Scientist: The target is the 3-oxoacyl-acyl-carrier-protein reductase FabG from Pseudomonadota: MTVAVPSTPRWALVTGAAQRLGREIALALARQGWHVAVHYHRSADAAQRTVAELQALGVNAVAVAQALDAPGAADALLAAVRTATGAIPRCVVNNASTFEPDAGTDVTEEGLLRQLRVNTVVPVLLGRALWSALDGADAQAIDAAPGAYSVVHVLDQKVHNLNPDYFSYTISKLALERTVALQAQALAPRVRVCGVSPGLIYVSGPQSEANFQRARCVNLLRAPIDPARVAQTVAFLADNPSLNGAVVPVDNGQHLVPLARDVMFVVGDDAP

The starting nanobody, numbered sequentially along its chain, is: EVQLVESGGGLVQAGGSLRLSCVASGITVDTDYLAWYRQPPGNERDWVATIVRRRIYYADSVKGRFTVSRDNAKNTLYLQMNSLEPEDTATYYCWDYYDDIWGQGTLVTVSS

In silico complex, binder last:
């Protein structure tokens, strides 16, 4: 039996990859030998620093600018990545996200649609854009091995243990979470679709350092969640062609600790 | 490229007032997610106030004394600090949440 060797470069697109979790995901993929397209919106200098870090790991990397709230953003982004890399991405990681507070009692149509556009619609449409690129490609330009192409949606542990804080944001991530199974079916067999649900890993805007240090340990392991381990899980999902429709919480069991409010409002000190 | 530049710090006596400015470029203060933080000498950075669109949040230690406002024409975020106390002595920073960009900071010293 002859093992097929990929004839095309292995590129991943990571949205929101200039800093924070997106940077960690890009680095984890690079350590596994992936070339990385670093998507950003406004932070060009940060994106170039992430590109330099990826290149220092011995892989190719490019920065690609795209406003995700713009009409046609998903198709434009995938096209720009193909132009910059000469390849169809083998993995698209949907990490970019908005995170704006609101409540069910003051939600607005504009605010809800704004968060849905970036957090739900663009990830769905990037999956379709990847599928469409493969449908139209010459057989010589793609890898025919089962499971060679994938999407990983970055979700949130909030979707597994609801509270009413960050109402519109939570709706957007709930919709994306249910999309994992749906889109895995819809894009089969060309594209696998999986999800990762991180716990609390970085300071939020209206959150003191003291609050964050308390909040990051409200989980079953009573310990901080390392962003690098979230990133490793994304890379694992990208690398394993048998994983399809899987959603993996990486939150030390945070989603199994029932709370009536977002954890930032439970632990006290400088909570809004 | 996103940049934030704070100014307006200085020496002030207890009970006095100062207004800090954060001039932004590459973002829009009207619609973005911005915050004021402060770092007292020898201590950790501490949250002061956040503005995201029409919502403003204050830390309990400054509520009633500090007011956030903005001037969209100048693309500038302000922190009006009244009834200053020696405990307010710190370097004050402006922070852009989505881009994770900090300004260089402006020092406020409140003498007793």
């Amino acid at each position: 039996m002859t093992v097929a060797v990929p004839s095309t470069p292995r590129w991943a697109l990571v949205t929101g990859a200039a800093q924070r979790l997106g940077r960690e995901i890009a680095l984890a993929l690079a350590r596994q030998g992936w070339h990385v397209a670093v998507h950003y919106h406004r932070s060009a200098d940060a994106a170039q620093r992430t590109v330099a870090e990826l290149q220092a790991l011995g892989v190719n990397a490019v920065a690609v600018a795209q406003a995700l709230d713009a009409p046609g953003a998903a198709d434009a982004l995938l096209a720009a990545v193909r132009t910059a890399t000469g390849a169809i991405p083998r993995c698209v990681v949907n990490n970019a996200s908005t995170f704006e507070p609101d409540a069910g009692t003051d939600v607005t149509e504009e605010g809800l649609l704004r968060q849905l556009r970036v957090n739900t619609v663009v990830p769905v449409l990037l999956g379709r854009a990847l599928w469409s690129a493969l449908d139209g490609a010459d057989a010589q330009a793609i890898d025919a091995a089962p499971g060679a192409y994938s999407v990983v949606h970055v979700l949130d542990q909030k979707v597994h243990n609801l509270n009413p804080d960050y109402f519109s944001y939570t709706i957007s991530k709930l919709a994306l979470e249910r999309t994992v199974a749906l889109q895995a079916q819809a894009l089969a067999p060309r594209v696998r679709v999986c999800g990762v649900s991180p716990g609390l890993i970085y300071v939020s805007g209206p959150q003191s350092e003291a609050n964050f240090q308390r909040a990051r340990c409200v989980n079953l392991l009573r310990a901080p969640i390392d962003p690098a381990r979230v990133a490793q899980t994304v890379a694992f999902l990208a690398d394993n062609p048998s994983l399809n429709g899987a959603v993996v919480p990486v939150d030390n069991g945070q989603h199994l600790v029932p709370l009536a409010r977002d954890v930032m409002f439970v632990v006290g000190d400088d909570a809004p | 490229e996103v940049q934030l530049v704070e100014s307006g710090g200085g020496l002030v006596q207890a009970g006095g007032s100062l207004r800090l400015s954060c001039v932004a470029s590459g973002i829009t203060v009207d619609t973005d997610y911005l915050a004021w933080y402060r770092q007292p000498p020898g201590n950790e950075r501490d949250w002061v106030a956040t503005i995201v669109r029409r919502r403003i949040y204050y830390a309990d230690s400054v509520k009633g004394r500090f007011t956030v406002s903005r001037d969209n024409a100048k693309n500038t975020l302000y922190l009006q600090m009244n009834s200053l106390e020696p405990e307010d002595t710190a370097t004050y920073y402006c922070w852009d949440y989505y881009d994770d960009i900090w300004g260089q900071g402006t020092l406020v010293t409140v003498s007793s």

Colleague: All the structures and binding outcomes we discuss are computed predictions, not measurements.

Scientist: The first design makes the swaps Y98F and D99Y in CDR3. Binder Y98 touches target Q19, T98, F99 and E100, while binder D99 salt-bridges target R42 and hydrogen-bonds to Q19 and S43. Suppose I claim it binds better than the start. Do you agree?

Colleague: I disagree; predicted binding is far worse, and no reliable pose emerges. Losing the acid beside target R42 is a plausible cause, though either swap could contribute.

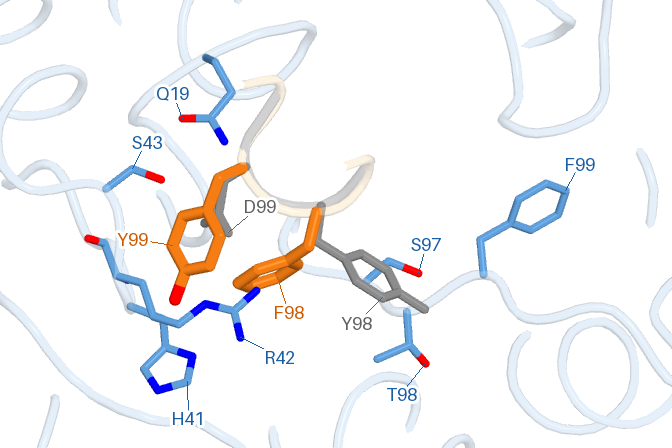
Y98F and D99Y laid onto the earlier pose near target Q19, R42, S43 and F99, with old side chains gray, new ones orange and target residues blue. Throughout, dashed lines are the polar contacts of just the one model drawn; the text goes by what most predictions agree on, which may be fewer bonds.

Scientist: Binder Y33, in CDR1, rests against target G205, and binder D100 pairs with target R20. Does Y33M with D100E sacrifice binding strength?

Colleague: Yes, predicted strength drops. Methionine still meets G205, and glutamate keeps the salt bridge while reaching target Q19. Binder E1 loses its hydrogen bonds to target A44 and D45, but the contacts at the swapped positions don't explain the drop.

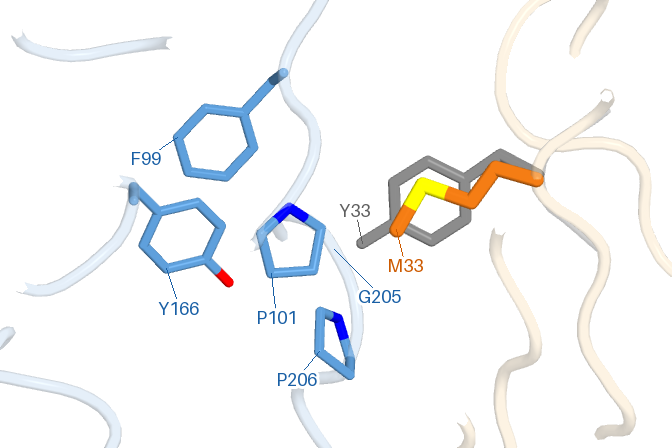
Y33M near target F99, G205 and P206.

Scientist: Binder I27 lies against target R42, and binder Y98 hydrogen-bonds to target F99 and E100. Would I27M with Y98A help or hurt?

Colleague: Hurt, in the prediction. M27 only grazes target R42, A98 only grazes Q19 and R42, and binder R53 loses its salt bridge to target E100. Looser packing at either position may be responsible.

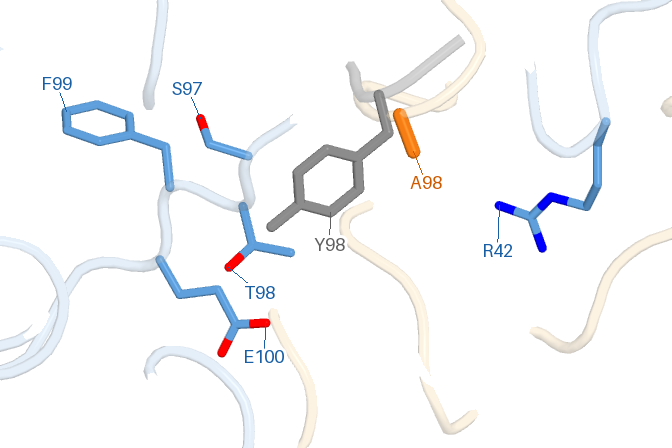
Y98A near target T98, F99 and E100.

Scientist: Binder I27 and D99 both contact target R42. Does I27Q with D99W reduce binding?

Colleague: Yes, predicted binding falls sharply, and the nanobody cannot be placed with confidence. A bulky, uncharged tryptophan probably makes a poor substitute for an acid that engages both an arginine and a serine.

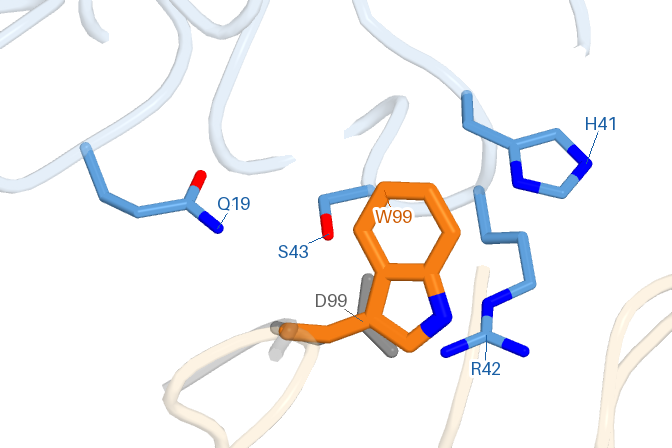
D99W laid onto the earlier pose near target Q19, R42 and S43.

Scientist: Binder Y57, in CDR2, leans on target P101, and binder Y98 lies along target T98 to E100. Does Y57D with Y98T cost us anything?

Colleague: No real cost; predicted binding holds, and the start remains the parent sequence. D57 just brushes target P101, and the threonine brushes Q19 and R42. New contacts from binder framework residues E44 and R45 to target E209 may compensate for the missing rings.

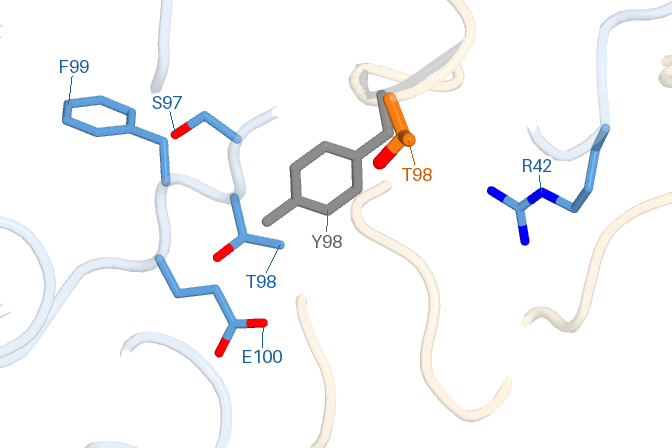
Y98T near target R42, T98, F99 and E100.

Scientist: Binder V52 sits against target E100 and P101, and binder D99 engages target Q19, R42 and S43. Does V52I with D99E retain, exceed or fall short of the parent sequence's binding?

Colleague: It is predicted to exceed it, so both swaps enter the parent sequence. I52 meets the same residues as valine. E99 keeps aspartate's contacts and adds a hydrogen bond to the backbone of target S43. The longer acid may reach that loop more easily, though isoleucine's extra bulk could also help.

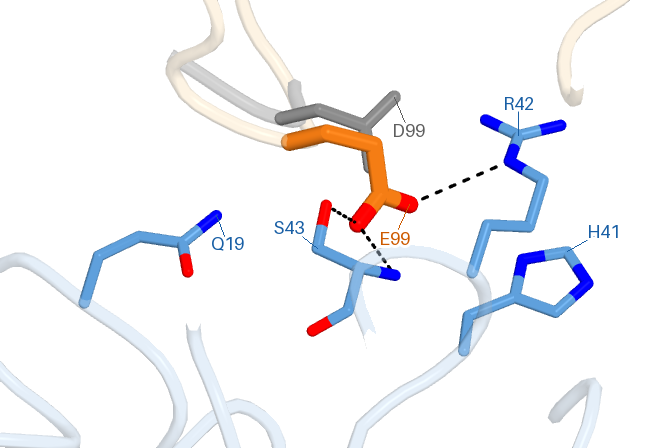
D99E near target Q19, R42 and S43.

Scientist: In this parent sequence, binder Y33 hydrogen-bonds to the backbone of target S204, and binder E99 holds target R42 and S43. My claim is that Y33N with E99D binds better. Agree or disagree?

Colleague: Disagree; it is predicted to bind far worse, with no dependable pose. Aspartate served in the starting design, so I suspect the short asparagine, perhaps compounded by the shorter acid.

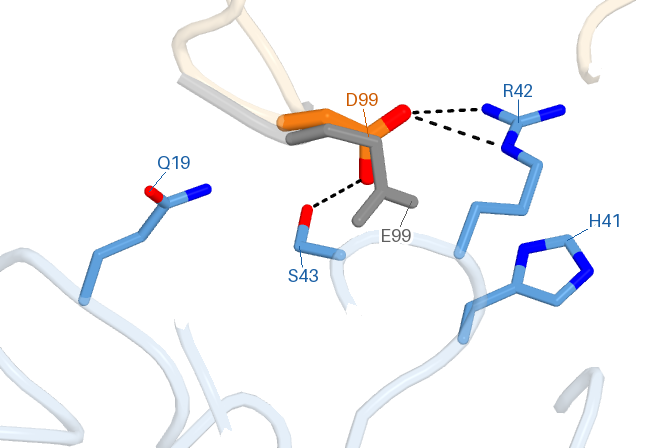
E99D near target H41, R42 and S43.

Scientist: Y33L with E99V replaces those same partners of target S204, R42 and S43. Is strength sacrificed?

Colleague: Yes, a great deal in the prediction, and again no pose is trustworthy. Neither new side chain can form hydrogen bonds, which likely suits these polar contacts poorly.

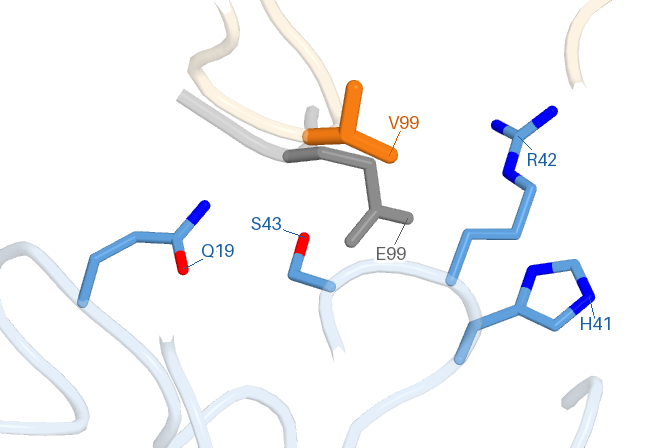
E99V near target Q19, R42 and S43.

Scientist: Binder I101 only skims target S43, while binder Y33 bonds to target S204. Would Y33F with I101P help or hurt?

Colleague: It is expected to hurt badly. F33 rests on target G205 without the hydrogen bond, and the proline makes no lasting contact. Binder Y97 loses its hydrogen bond to target R20, and binder D100 loses its salt bridge there. Proline may distort CDR3, but I can't separate that from the missing hydroxyl.

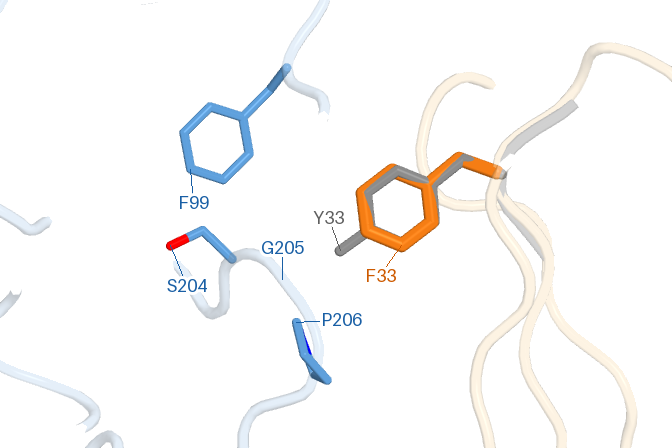
Y33F near target S204, G205 and P206.

Scientist: What about Y33F with E99T, again changing the partners of target S204, R42 and S43? Does that reduce binding?

Colleague: Yes, modelled binding is greatly reduced, with no convincing pose to inspect. Phenylalanine lacks the hydroxyl, and threonine lacks glutamate's charge and reach, so two separate attachment points may weaken together.

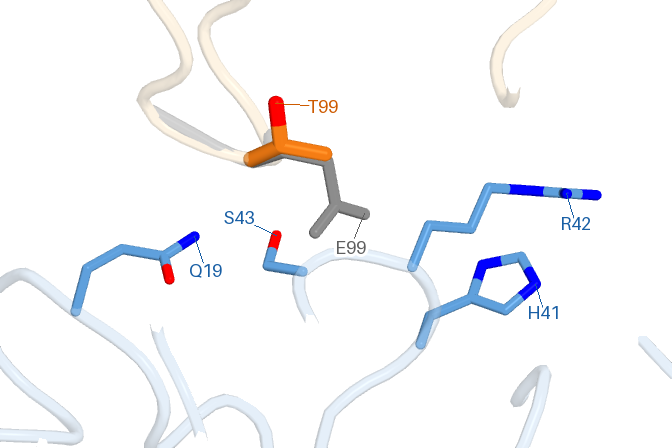
E99T near target Q19, R42 and S43.

Scientist: Binder Y57 now lies against target P101 and P206, with binder Y33 at target S204. Does Y33E with Y57E cost anything?

Colleague: Yes, predicted binding is lost. E33 scarcely reaches target F99 and G205, and E57 has no stable contact. Charged side chains seem a poor match for this largely nonpolar surface. An acid was tolerated at binder position 57 earlier, which points more toward position 33.

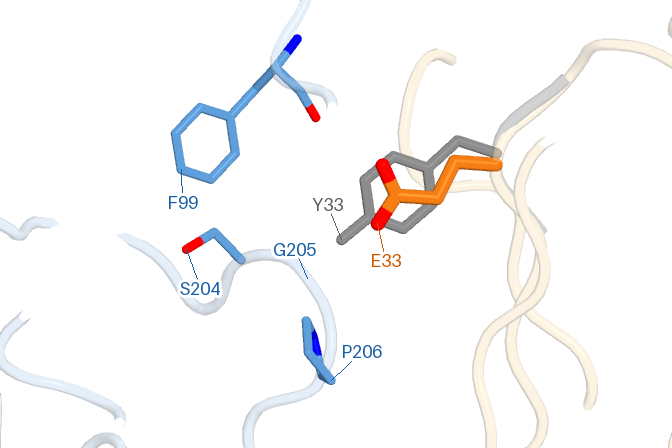
Y33E near target F99, S204 and G205.

Scientist: Binder T28 has no persistent contact. Binder R55 bonds to the backbone of target P101, touches D102 and salt-bridges D106. Does T28D with R55Y match, exceed or fall short of the parent sequence?

Colleague: It exceeds it in predicted binding, and both swaps are carried forward. D28 still makes no regular contact. Y55 lies against target P101 and D102 and hydrogen-bonds to D106, while binder R54 gains a salt bridge and a hydrogen bond to D106. The benefit may come from adding a ring while a neighbour takes over the charge pairing, although D28 could contribute.

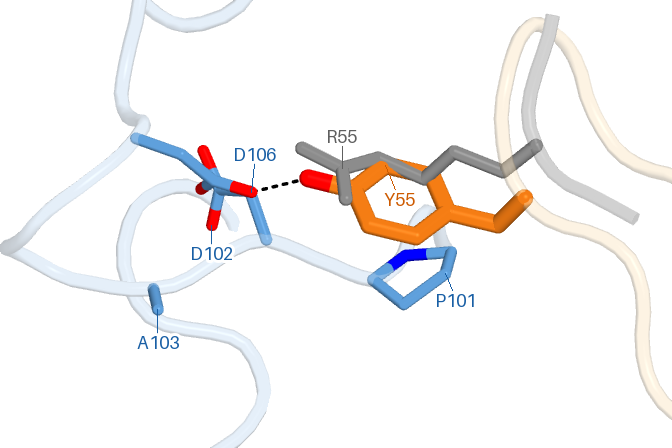
R55Y near target P101, D102 and D106.

Scientist: Binder Y57 covers target P101 and P206. Binder Y97 lies against target R20 and S204, with its backbone bonded to R20. I claim Y57S with Y97F beats the new parent sequence. Agreed?

Colleague: No, predicted binding is about equal, so neither swap is kept. S57 retains only target P206, while F97 preserves the tyrosine's contacts. That suggests the hydroxyl at binder position 97 is dispensable.

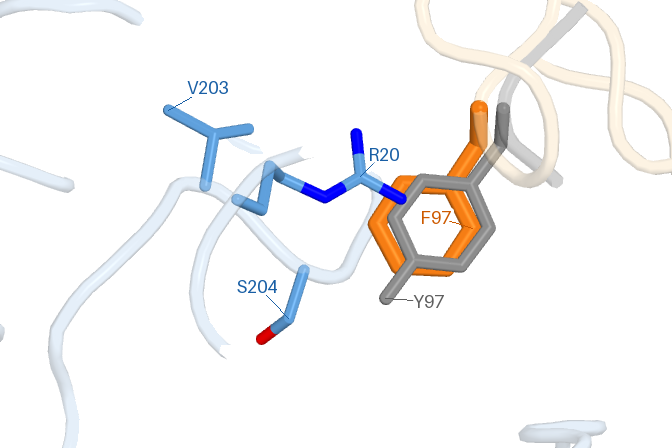
Y97F near target R20, V203 and S204.

Scientist: With binder Y97 against target R20 and S204, and binder E99 hydrogen-bonded to target R42 and S43, does Y97D with E99T sacrifice strength?

Colleague: Yes, the predicted loss is large. D97 finds no consistent partner, and T99 hardly reaches target R42. Shortening both side chains probably loosens CDR3 on two sides.

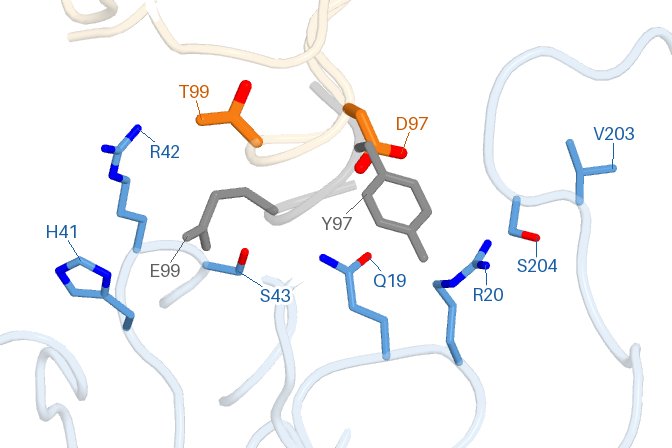
E99T and Y97D near target R20, R42, S43 and S204.

Scientist: Binder R54 pairs with target D106, and binder E99 holds target R42 and S43. Would R54Y with E99T help or hurt?

Colleague: Hurt, and by a lot, according to the prediction. Y54 merely grazes target E110, and T99 grazes Q19, R42 and S43. Both lost attachments could matter, though every design containing E99T so far fares very poorly.

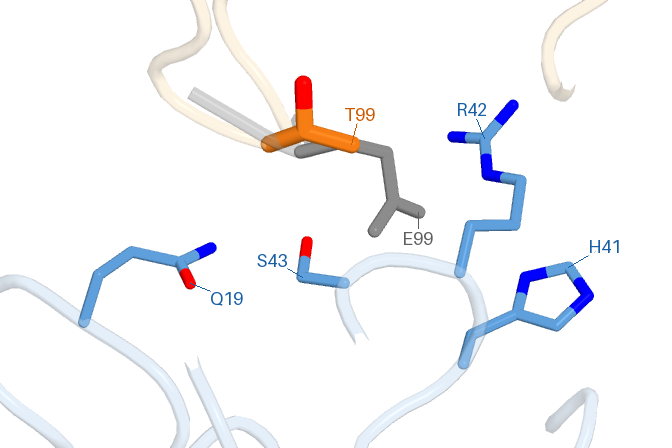
E99T near target Q19, H41, R42 and S43.

Scientist: Binder Y97 rests on target R20 and S204, while binder D100 salt-bridges R20 and touches Q19. Does Y97N with D100L reduce binding?

Colleague: Yes, computed binding drops steeply. N97 makes only faint contact with target R20, V203 and S204. L100 touches Q19 and R20 but cannot pair charges, and binder Y98 loses contacts with target Q19, T98 and F99. The ring and acid around target R20 may together hold CDR3 in position.

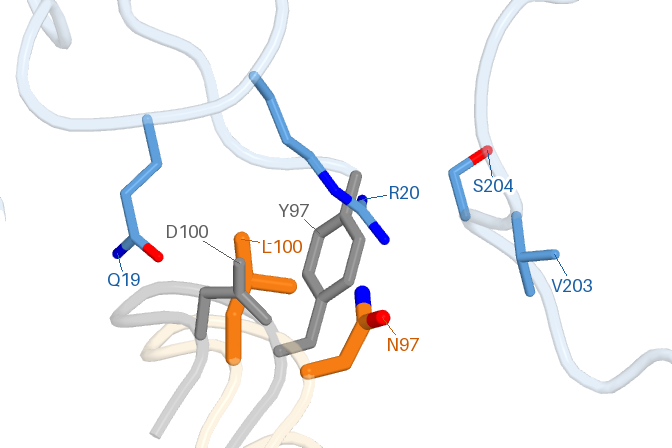
Y97N and D100L near target Q19, R20 and S204.

Scientist: Binder Y57 meets target P101 and P206, and binder Y98 meets target Q19, T98 and F99. Is there a cost to Y57F with Y98T?

Colleague: No, predicted binding holds, and the parent sequence stays. F57 keeps both prolines, while the threonine only skims target Q19, R20 and R42. Binder E99 regains a salt bridge with target R42, which may offset the lost contacts.

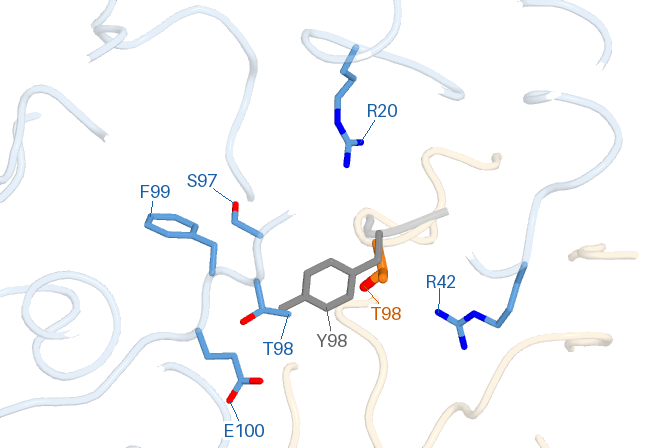
Y98T near target R20, R42, T98 and F99.

Scientist: Which design comes out best overall?

Colleague: The one carrying T28D, V52I, R55Y and D99E. It is predicted to bind better than the start, with moderate confidence in its interface: EVQLVESGGGLVQAGGSLRLSCVASGIDVDTDYLAWYRQPPGNERDWVATIIRRYIYYADSVKGRFTVSRDNAKNTLYLQMNSLEPEDTATYYCWDYYEDIWGQGTLVTVSS

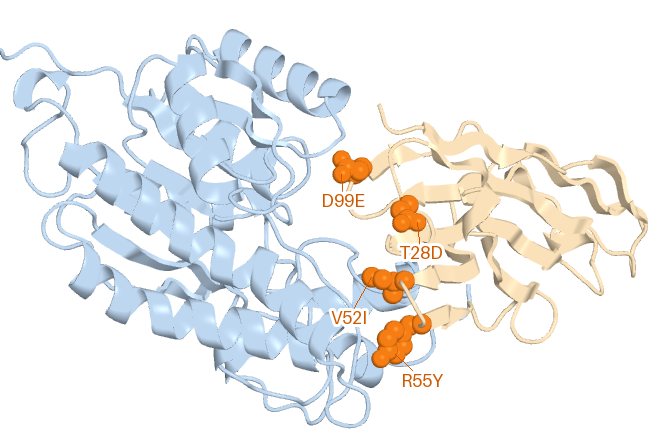
The final complex, with the target pale blue, the binder pale orange and the side chains that differ from the start as orange spheres.

Scientist: So what does this target want from a binder?

Colleague: The predictions favor a CDR3 that meets the target's loop arginines with acids and a ring: glutamate at binder position 99 for target R42 and S43, aspartate at 100 for target R20, and tyrosine or phenylalanine at 97 against target R20 and S204. They also favor keeping binder Y33 beside target S204. In CDR2, the preferred combination puts I52 and Y55 against target P101, with binder R54 pairing with target D106. Binder positions 57 and 98 are more forgiving.

Because the swaps come in pairs, each preference is an inference. With that caution, the predictions argue against uncharged residues at binder position 99, replacing Y33, small polar residues at 97, removing the charge at 54 or 100, and proline at 101.